The target is a STAS domain-containing protein from Cellulomonas.

Target sequence: MTSLSAGDGAGLIRADHAAPHRLVMSGEVDLAVVSTLRRELGVDDDPVRLAQALDGVDEVDMTEVTFADSSALGVIGALVLARQRAGVAPLRVVGAGMPVRSVLEISGMAAFLDLR

Starting nanobody, numbered sequentially along the chain: QVQLVESGGGLVQAGGSLRLSCAASGRTFSNSVMAWFRQAPGKEREFVAAVFSGDFTLYADSVKGRFTISRDNAKNTVFLQMNSLKPEDTAVYYCAAIDLDPWRRGRGPKVYWGQGTQVTVSS

All structures and changes in binding described here come from computer prediction, and none is a laboratory measurement.

The first step replaces S with G at position 53, in the binder's CDR2, where the serine hydrogen-bonds to target S70 through both side chain and backbone. For the binder carrying G53, predicted association with the target is favored over the starting design. The glycine keeps the backbone bond and adds one directly to the backbone of S70. Removing the side chain probably lets the two main chains fit together better. This variant becomes the template, the best design so far and the basis for further replacements.

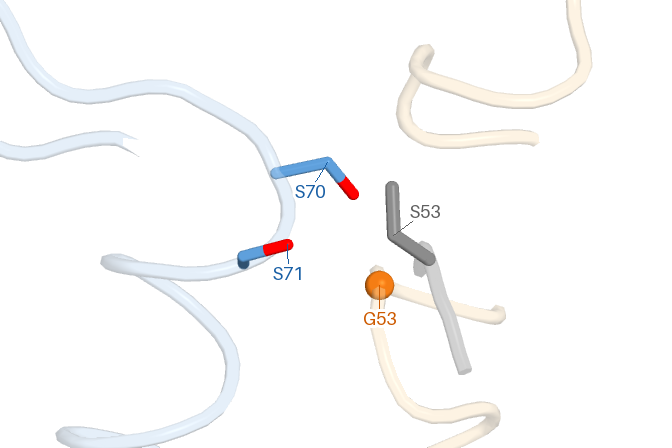
S to G at position 53 near target S70 and S71, with the old side chain gray, the new residue orange and target residues blue. The close-ups each come from a single predicted structure, whose polar contacts are dashed; some don't hold up in repeat predictions, and the text doesn't count them.

The next step makes two replacements in CDR3, D to E at position 101 and P to W at position 109. D101 only grazes target F67, and P109 rests against target V103. The predicted effect on affinity is beneficial. E101 remains marginal, while W109 spreads across target P99, S102, V103 and I106, and binder N31 gains a backbone hydrogen bond with target S70. Covering more of a largely nonpolar helix face is a plausible reason, though this step cannot separate the two replacements. Both enter the template.

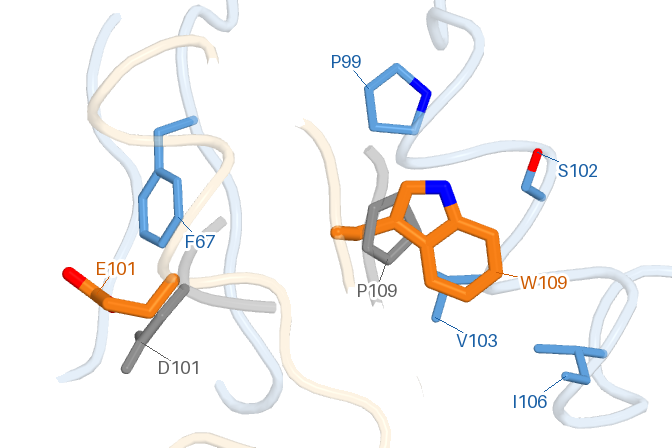
D to E at position 101 and P to W at position 109, with target F67, P99, S102, V103 and I106.

R to M at position 104 changes a CDR3 arginine that forms salt bridges with target E28 and D30 and lies against F67. For this variant, predicted affinity declines sharply. The methionine keeps only the F67 contact. Its uncharged side chain cannot pair with the two carboxylates, so the salt bridges appear to be the arginine's main contribution. The template keeps R104.

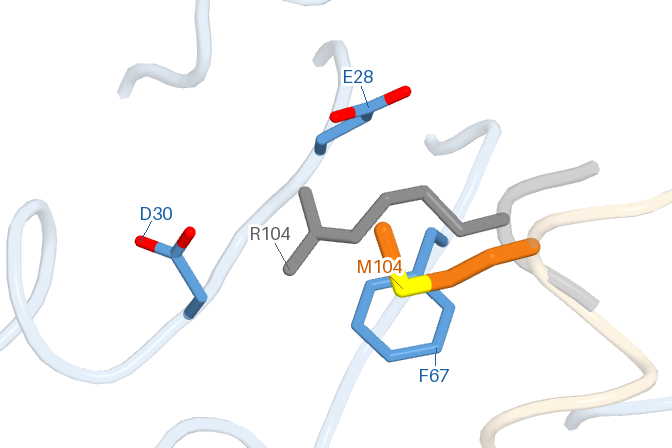
R to M at position 104, with target E28, D30 and F67.

D to G at position 55 removes a CDR2 side chain that just brushes target P47. The mutant should bind about as well as the template. The glycine is equally peripheral to P47, which suggests that the aspartate contributes little at this edge of the interface. The replacement is not carried forward.

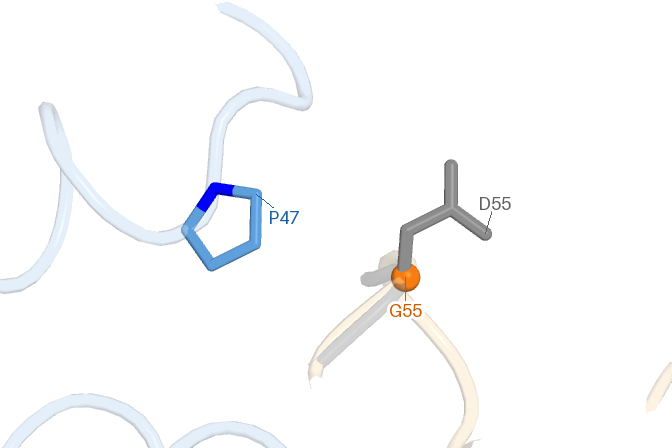
D to G at position 55, with target P47.

F to V at position 56 shrinks a CDR2 residue that contacts target G77 and M109. I'd call this a predicted winner for binding the target. The valine nestles against target P47, G74, G77 and A78, and binder L58 now reaches target L81. Glycines and alanine leave this helix surface shallow, and a compact hydrophobic side chain probably fits it more closely than an aromatic ring does. V56 joins the template.

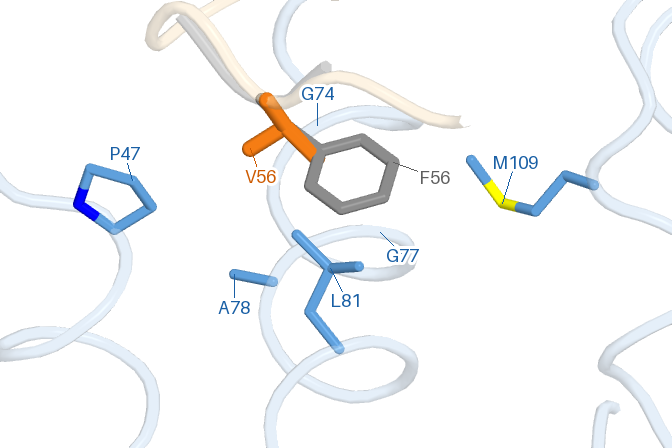
F to V at position 56, with target P47, G74, G77, A78, L81 and M109.

The following step combines L to V at position 58 with W to Q at position 109. L58, in CDR2, touches target L81, M109 and F112, while W109 covers target P99, S102, V103 and I106. Under this variant, interaction with the target is predicted to be disfavored. The shorter V58 no longer reaches L81. Q109 hydrogen-bonds to S102 and still touches V103, but gives up P99 and I106. Both sites lose nonpolar contact, and either could account for the decline. The template takes neither replacement.

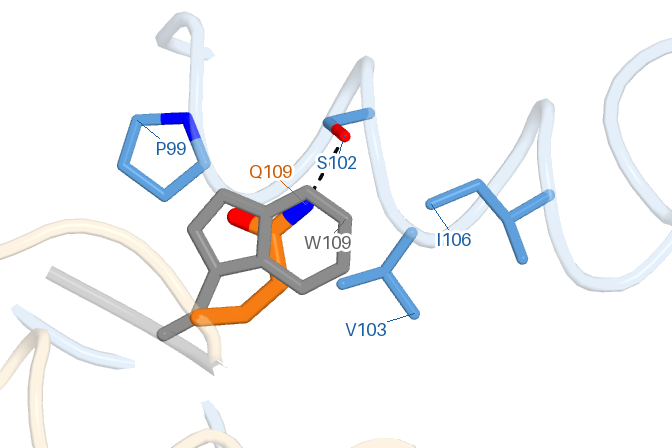
W to Q at position 109, one of the two replacements, with target P99, S102, V103 and I106.

Y to F at position 59 takes the hydroxyl off a CDR2 residue that hardly meets target F112. For the binder carrying F59, predicted association is on par with the template. The phenylalanine makes the same faint contact, so the hydroxyl seems to have no role at the interface. Y59 stays.

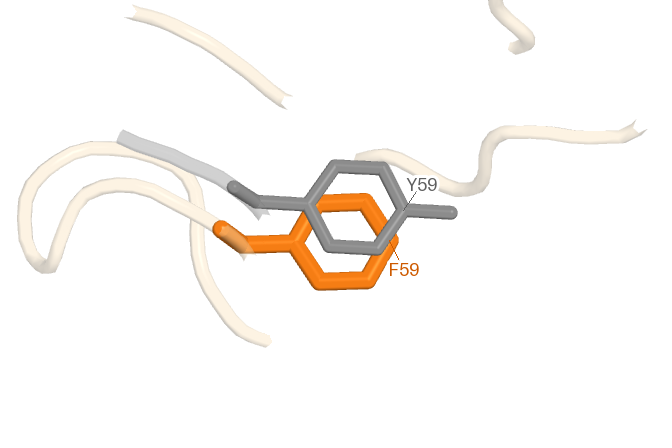
Y to F at position 59, with no target residue near enough to be drawn.

L to R at position 58 puts a positive charge in place of the leucine that sits among target L81, M109 and F112. The predicted effect on affinity is strongly detrimental. The complex cannot be modelled with confidence, so no new contacts can be assigned. Most likely the long, charged side chain is incompatible with this hydrophobic patch, where burying it would cost its bonds to water. The template retains L58.

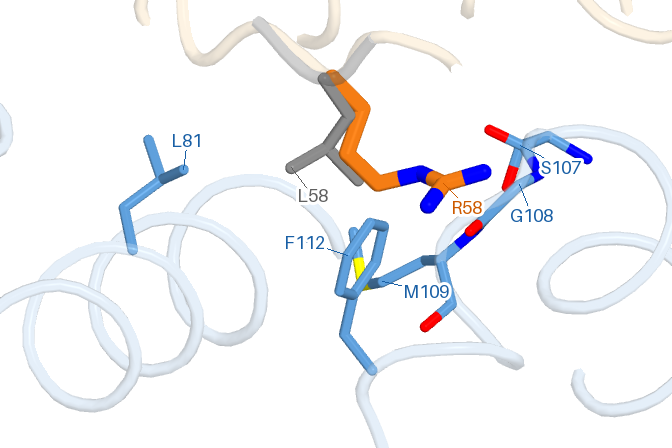
L to R at position 58, laid onto the template's pose, with target L81, S107, G108, M109 and F112.

W to I at position 109 exchanges the ring lying over target P99, S102, V103 and I106 for a smaller hydrophobic group. Predicted affinity holds steady. The isoleucine touches only V103 and I106, and binder V111 also comes into contact with I106. Nonpolar cover for those two target residues may be enough, without the full breadth of a tryptophan. With no clear gain, the template keeps W109.

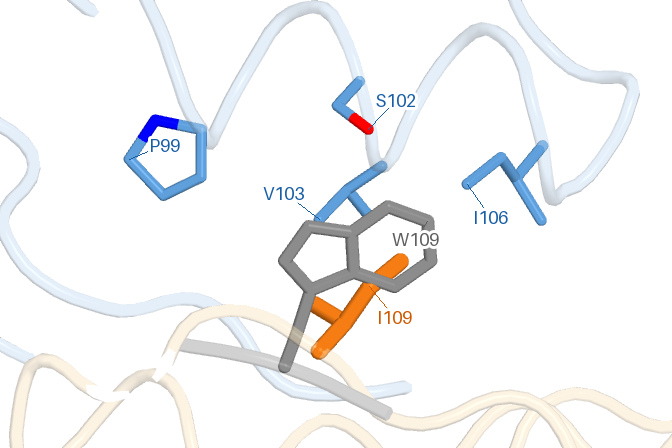
W to I at position 109, with target P99, S102, V103 and I106.

I to L at position 98 moves the branch point of a CDR3 side chain that contacts target V103 and S107. The mutant should bind much as the template does. The leucine keeps both contacts and adds target I106. The two side chains share size and chemistry, which probably makes them interchangeable here. I98 is retained.

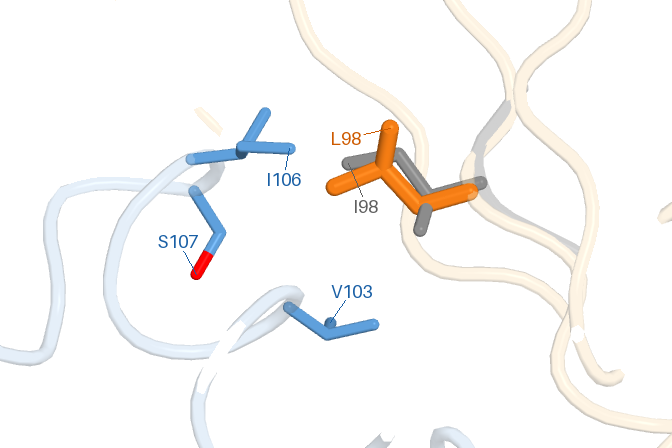
I to L at position 98, with target V103, I106 and S107.

L to F at position 100 enlarges a CDR3 residue set between target D69 and V103. I'd call this neutral for predicted binding. The ring keeps both neighbors and also reaches target F67, A68, S70 and L73. Elsewhere, some contacts form and others disappear, including the hydrogen bond from binder N31 to target S70. These gains and losses may cancel, so wider contact need not mean a better design. L100 stays.

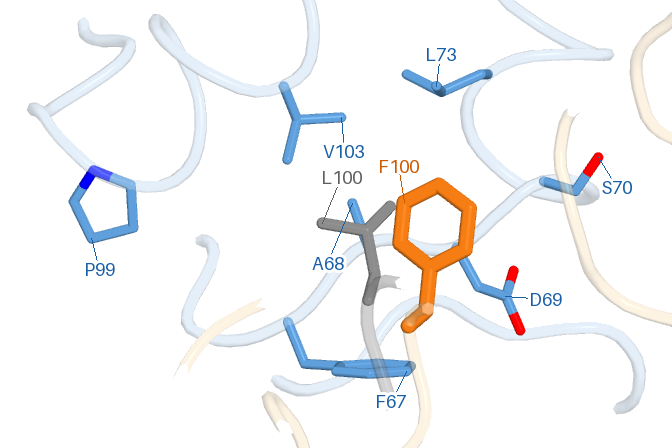
L to F at position 100, with target F67, A68, D69, S70, L73, P99 and V103.

F to E at position 52 swaps an acid for the CDR2 ring that rests on target L73, S107 and M109. Under this variant, interaction with the target is expected to be heavily disfavored. No reliable binding arrangement emerges. The likely cause is that a ring bridging two hydrophobic target residues is lost, and a carboxylate faces them with no positive partner. The template keeps F52.

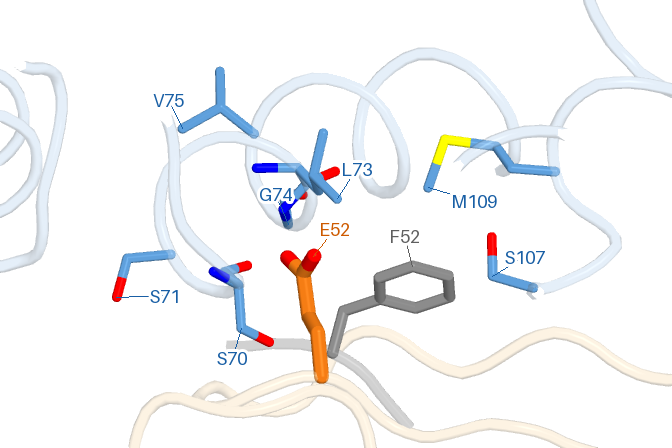
F to E at position 52, laid onto the template's pose, with target S70, S71, L73, G74, V75, S107 and M109.

L to Y at position 100 returns to the leucine beside target D69 and V103. For the binder carrying Y100, predicted association is disfavored relative to the template. The tyrosine holds only target F67, and the bond from binder N31 to target S70 is lost. Since phenylalanine is tolerated and also loses that bond, the added hydroxyl is the likely problem, perhaps keeping the ring from settling into the site. L100 remains in place.

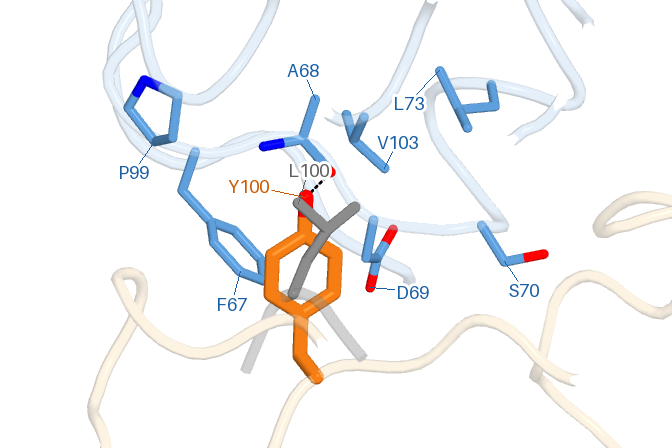
L to Y at position 100, with target F67, A68, D69, S70, L73, P99 and V103.

E to D at position 101 restores the starting residue in place of a glutamate that lies near the like charge of target D69. No effect on affinity is expected. The aspartate skims target F67 and no longer crowds D69. Either acid seems to serve, which points to W109 as the main source of the gain when it arrived together with E101. The template keeps E101.

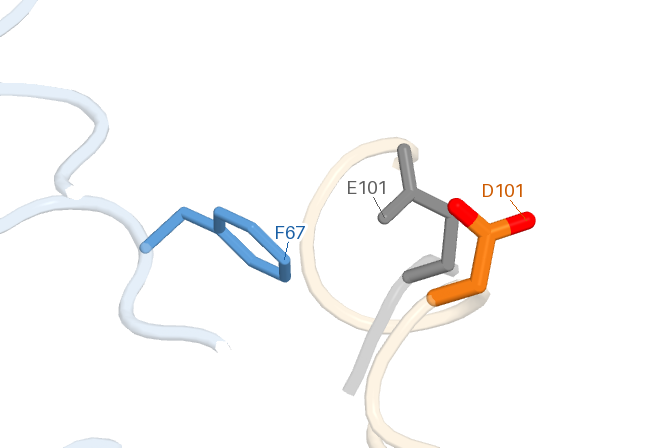
E to D at position 101, with target F67.

W to T at position 103 cuts back a CDR3 tryptophan that hydrogen-bonds to the backbone of target T66 and lies against T66, F67, A68, P99 and V100. For this variant, predicted affinity declines. The threonine makes no lasting contact with the target. It is probably too short and polar to fill the space between the target's F67 loop and the start of its P99 helix. W103 is kept.

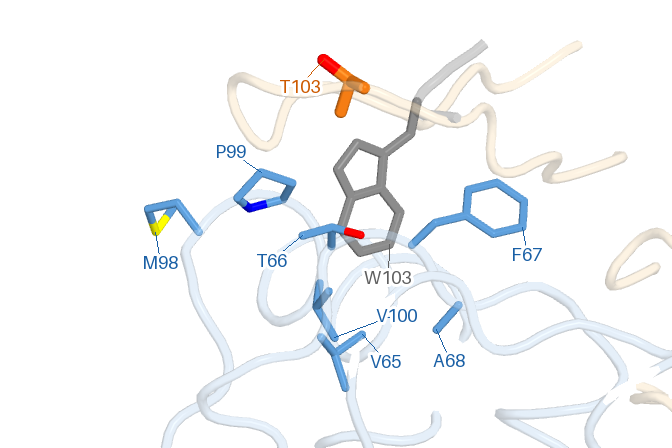
W to T at position 103, with target V65, T66, F67, A68, M98, P99 and V100.

G to Y at position 54 adds a large side chain in CDR2, where the glycine scarcely reaches target D45 and P47. The mutant should bind about as avidly as the template. The tyrosine meets target L31, V34, R38 and D45 and hydrogen-bonds to target S35, while binder N31 loses its bond to target S70. The contacts do not readily explain why so much added surface brings no gain. G54 stays.

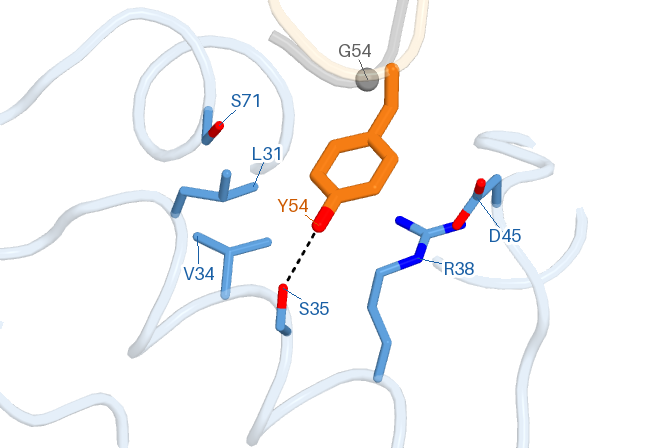
G to Y at position 54, with target L31, V34, S35, R38, D45 and S71.

Another step pairs V to L at position 33 with E to Q at position 101. V33, in CDR1, sits against target S70, and E101 is close to the negative charge of target D69. I'd call the pair a predicted loser for binding the target. L33 contacts target S107 instead of S70, and binder N31 loses its bond to S70, while Q101 only grazes target F67 and D69. The larger leucine may disturb the close fit around S70, but neither replacement is tested alone. Both are dropped.

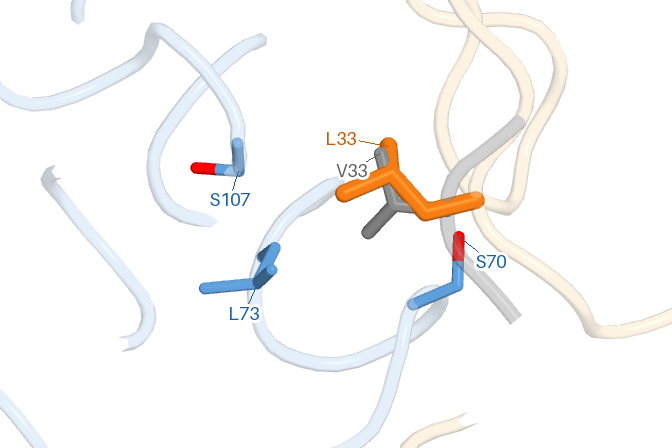
V to L at position 33, one of the two replacements, with target S70, L73 and S107.

W to M at position 103 puts a flexible chain in place of the ring that bonds to the target's T66 backbone and contacts T66, F67, A68, P99 and V100. Under this variant, interaction with the target is predicted to be essentially unaffected. The methionine loses the hydrogen bond but still reaches F67, P99 and V100. Set beside the threonine result, this suggests that nonpolar reach matters more here than the bond does. The template keeps W103.

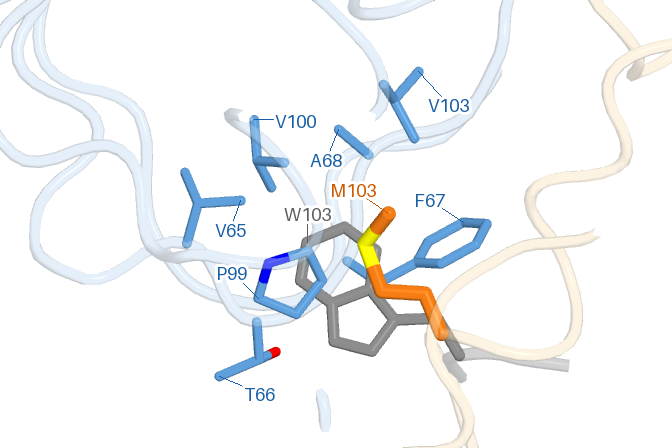
W to M at position 103, with target V65, T66, F67, A68, P99, V100 and V103.

The best design overall carries S to G at position 53, F to V at position 56, D to E at position 101 and P to W at position 109. It is predicted to bind far better than the starting nanobody, with a confidently modelled interface.

Final sequence: QVQLVESGGGLVQAGGSLRLSCAASGRTFSNSVMAWFRQAPGKEREFVAAVFGGDVTLYADSVKGRFTISRDNAKNTVFLQMNSLKPEDTAVYYCAAIDLEPWRRGRGWKVYWGQGTQVTVSS

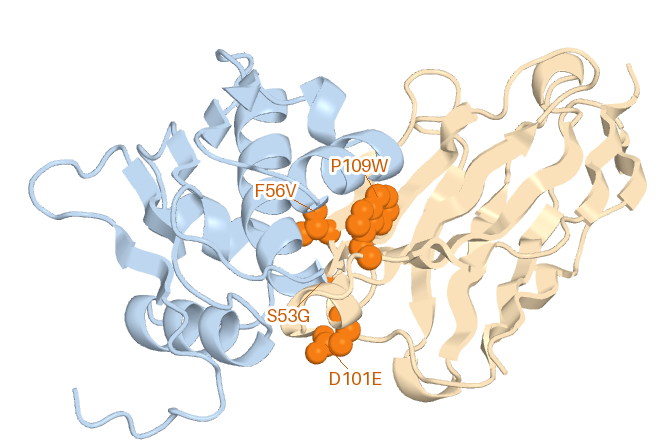
The final complex, with the target pale blue, the binder pale orange and the side chains that differ from the start as orange spheres.

Against this target, the predictions favor a mostly hydrophobic binding surface with a few well-placed polar anchors. In CDR2, they favor F52 over target L73 and M109, L58 among target L81, M109 and F112, and a compact valine at position 56 against target G74, G77 and A78. Glycine at position 53 allows backbone pairing with target S70.

In CDR3, they favor R104 for its salt bridges with target E28 and D30. Position 103 needs a long, largely nonpolar side chain, W or M, to reach target F67, P99 and V100. The target helix bearing V103 and I106 accepts W or I at binder position 109, I or L at 98, and L or F at 100. The replacements tried singly at binder positions 54, 55, 59 and 101 make little difference.

The predictions argue most strongly against E at position 52, R at 58 and loss of the positive charge at 104. They also disfavor T at 103 and Y at 100, as well as the pairs V58 with Q109 and L33 with Q101.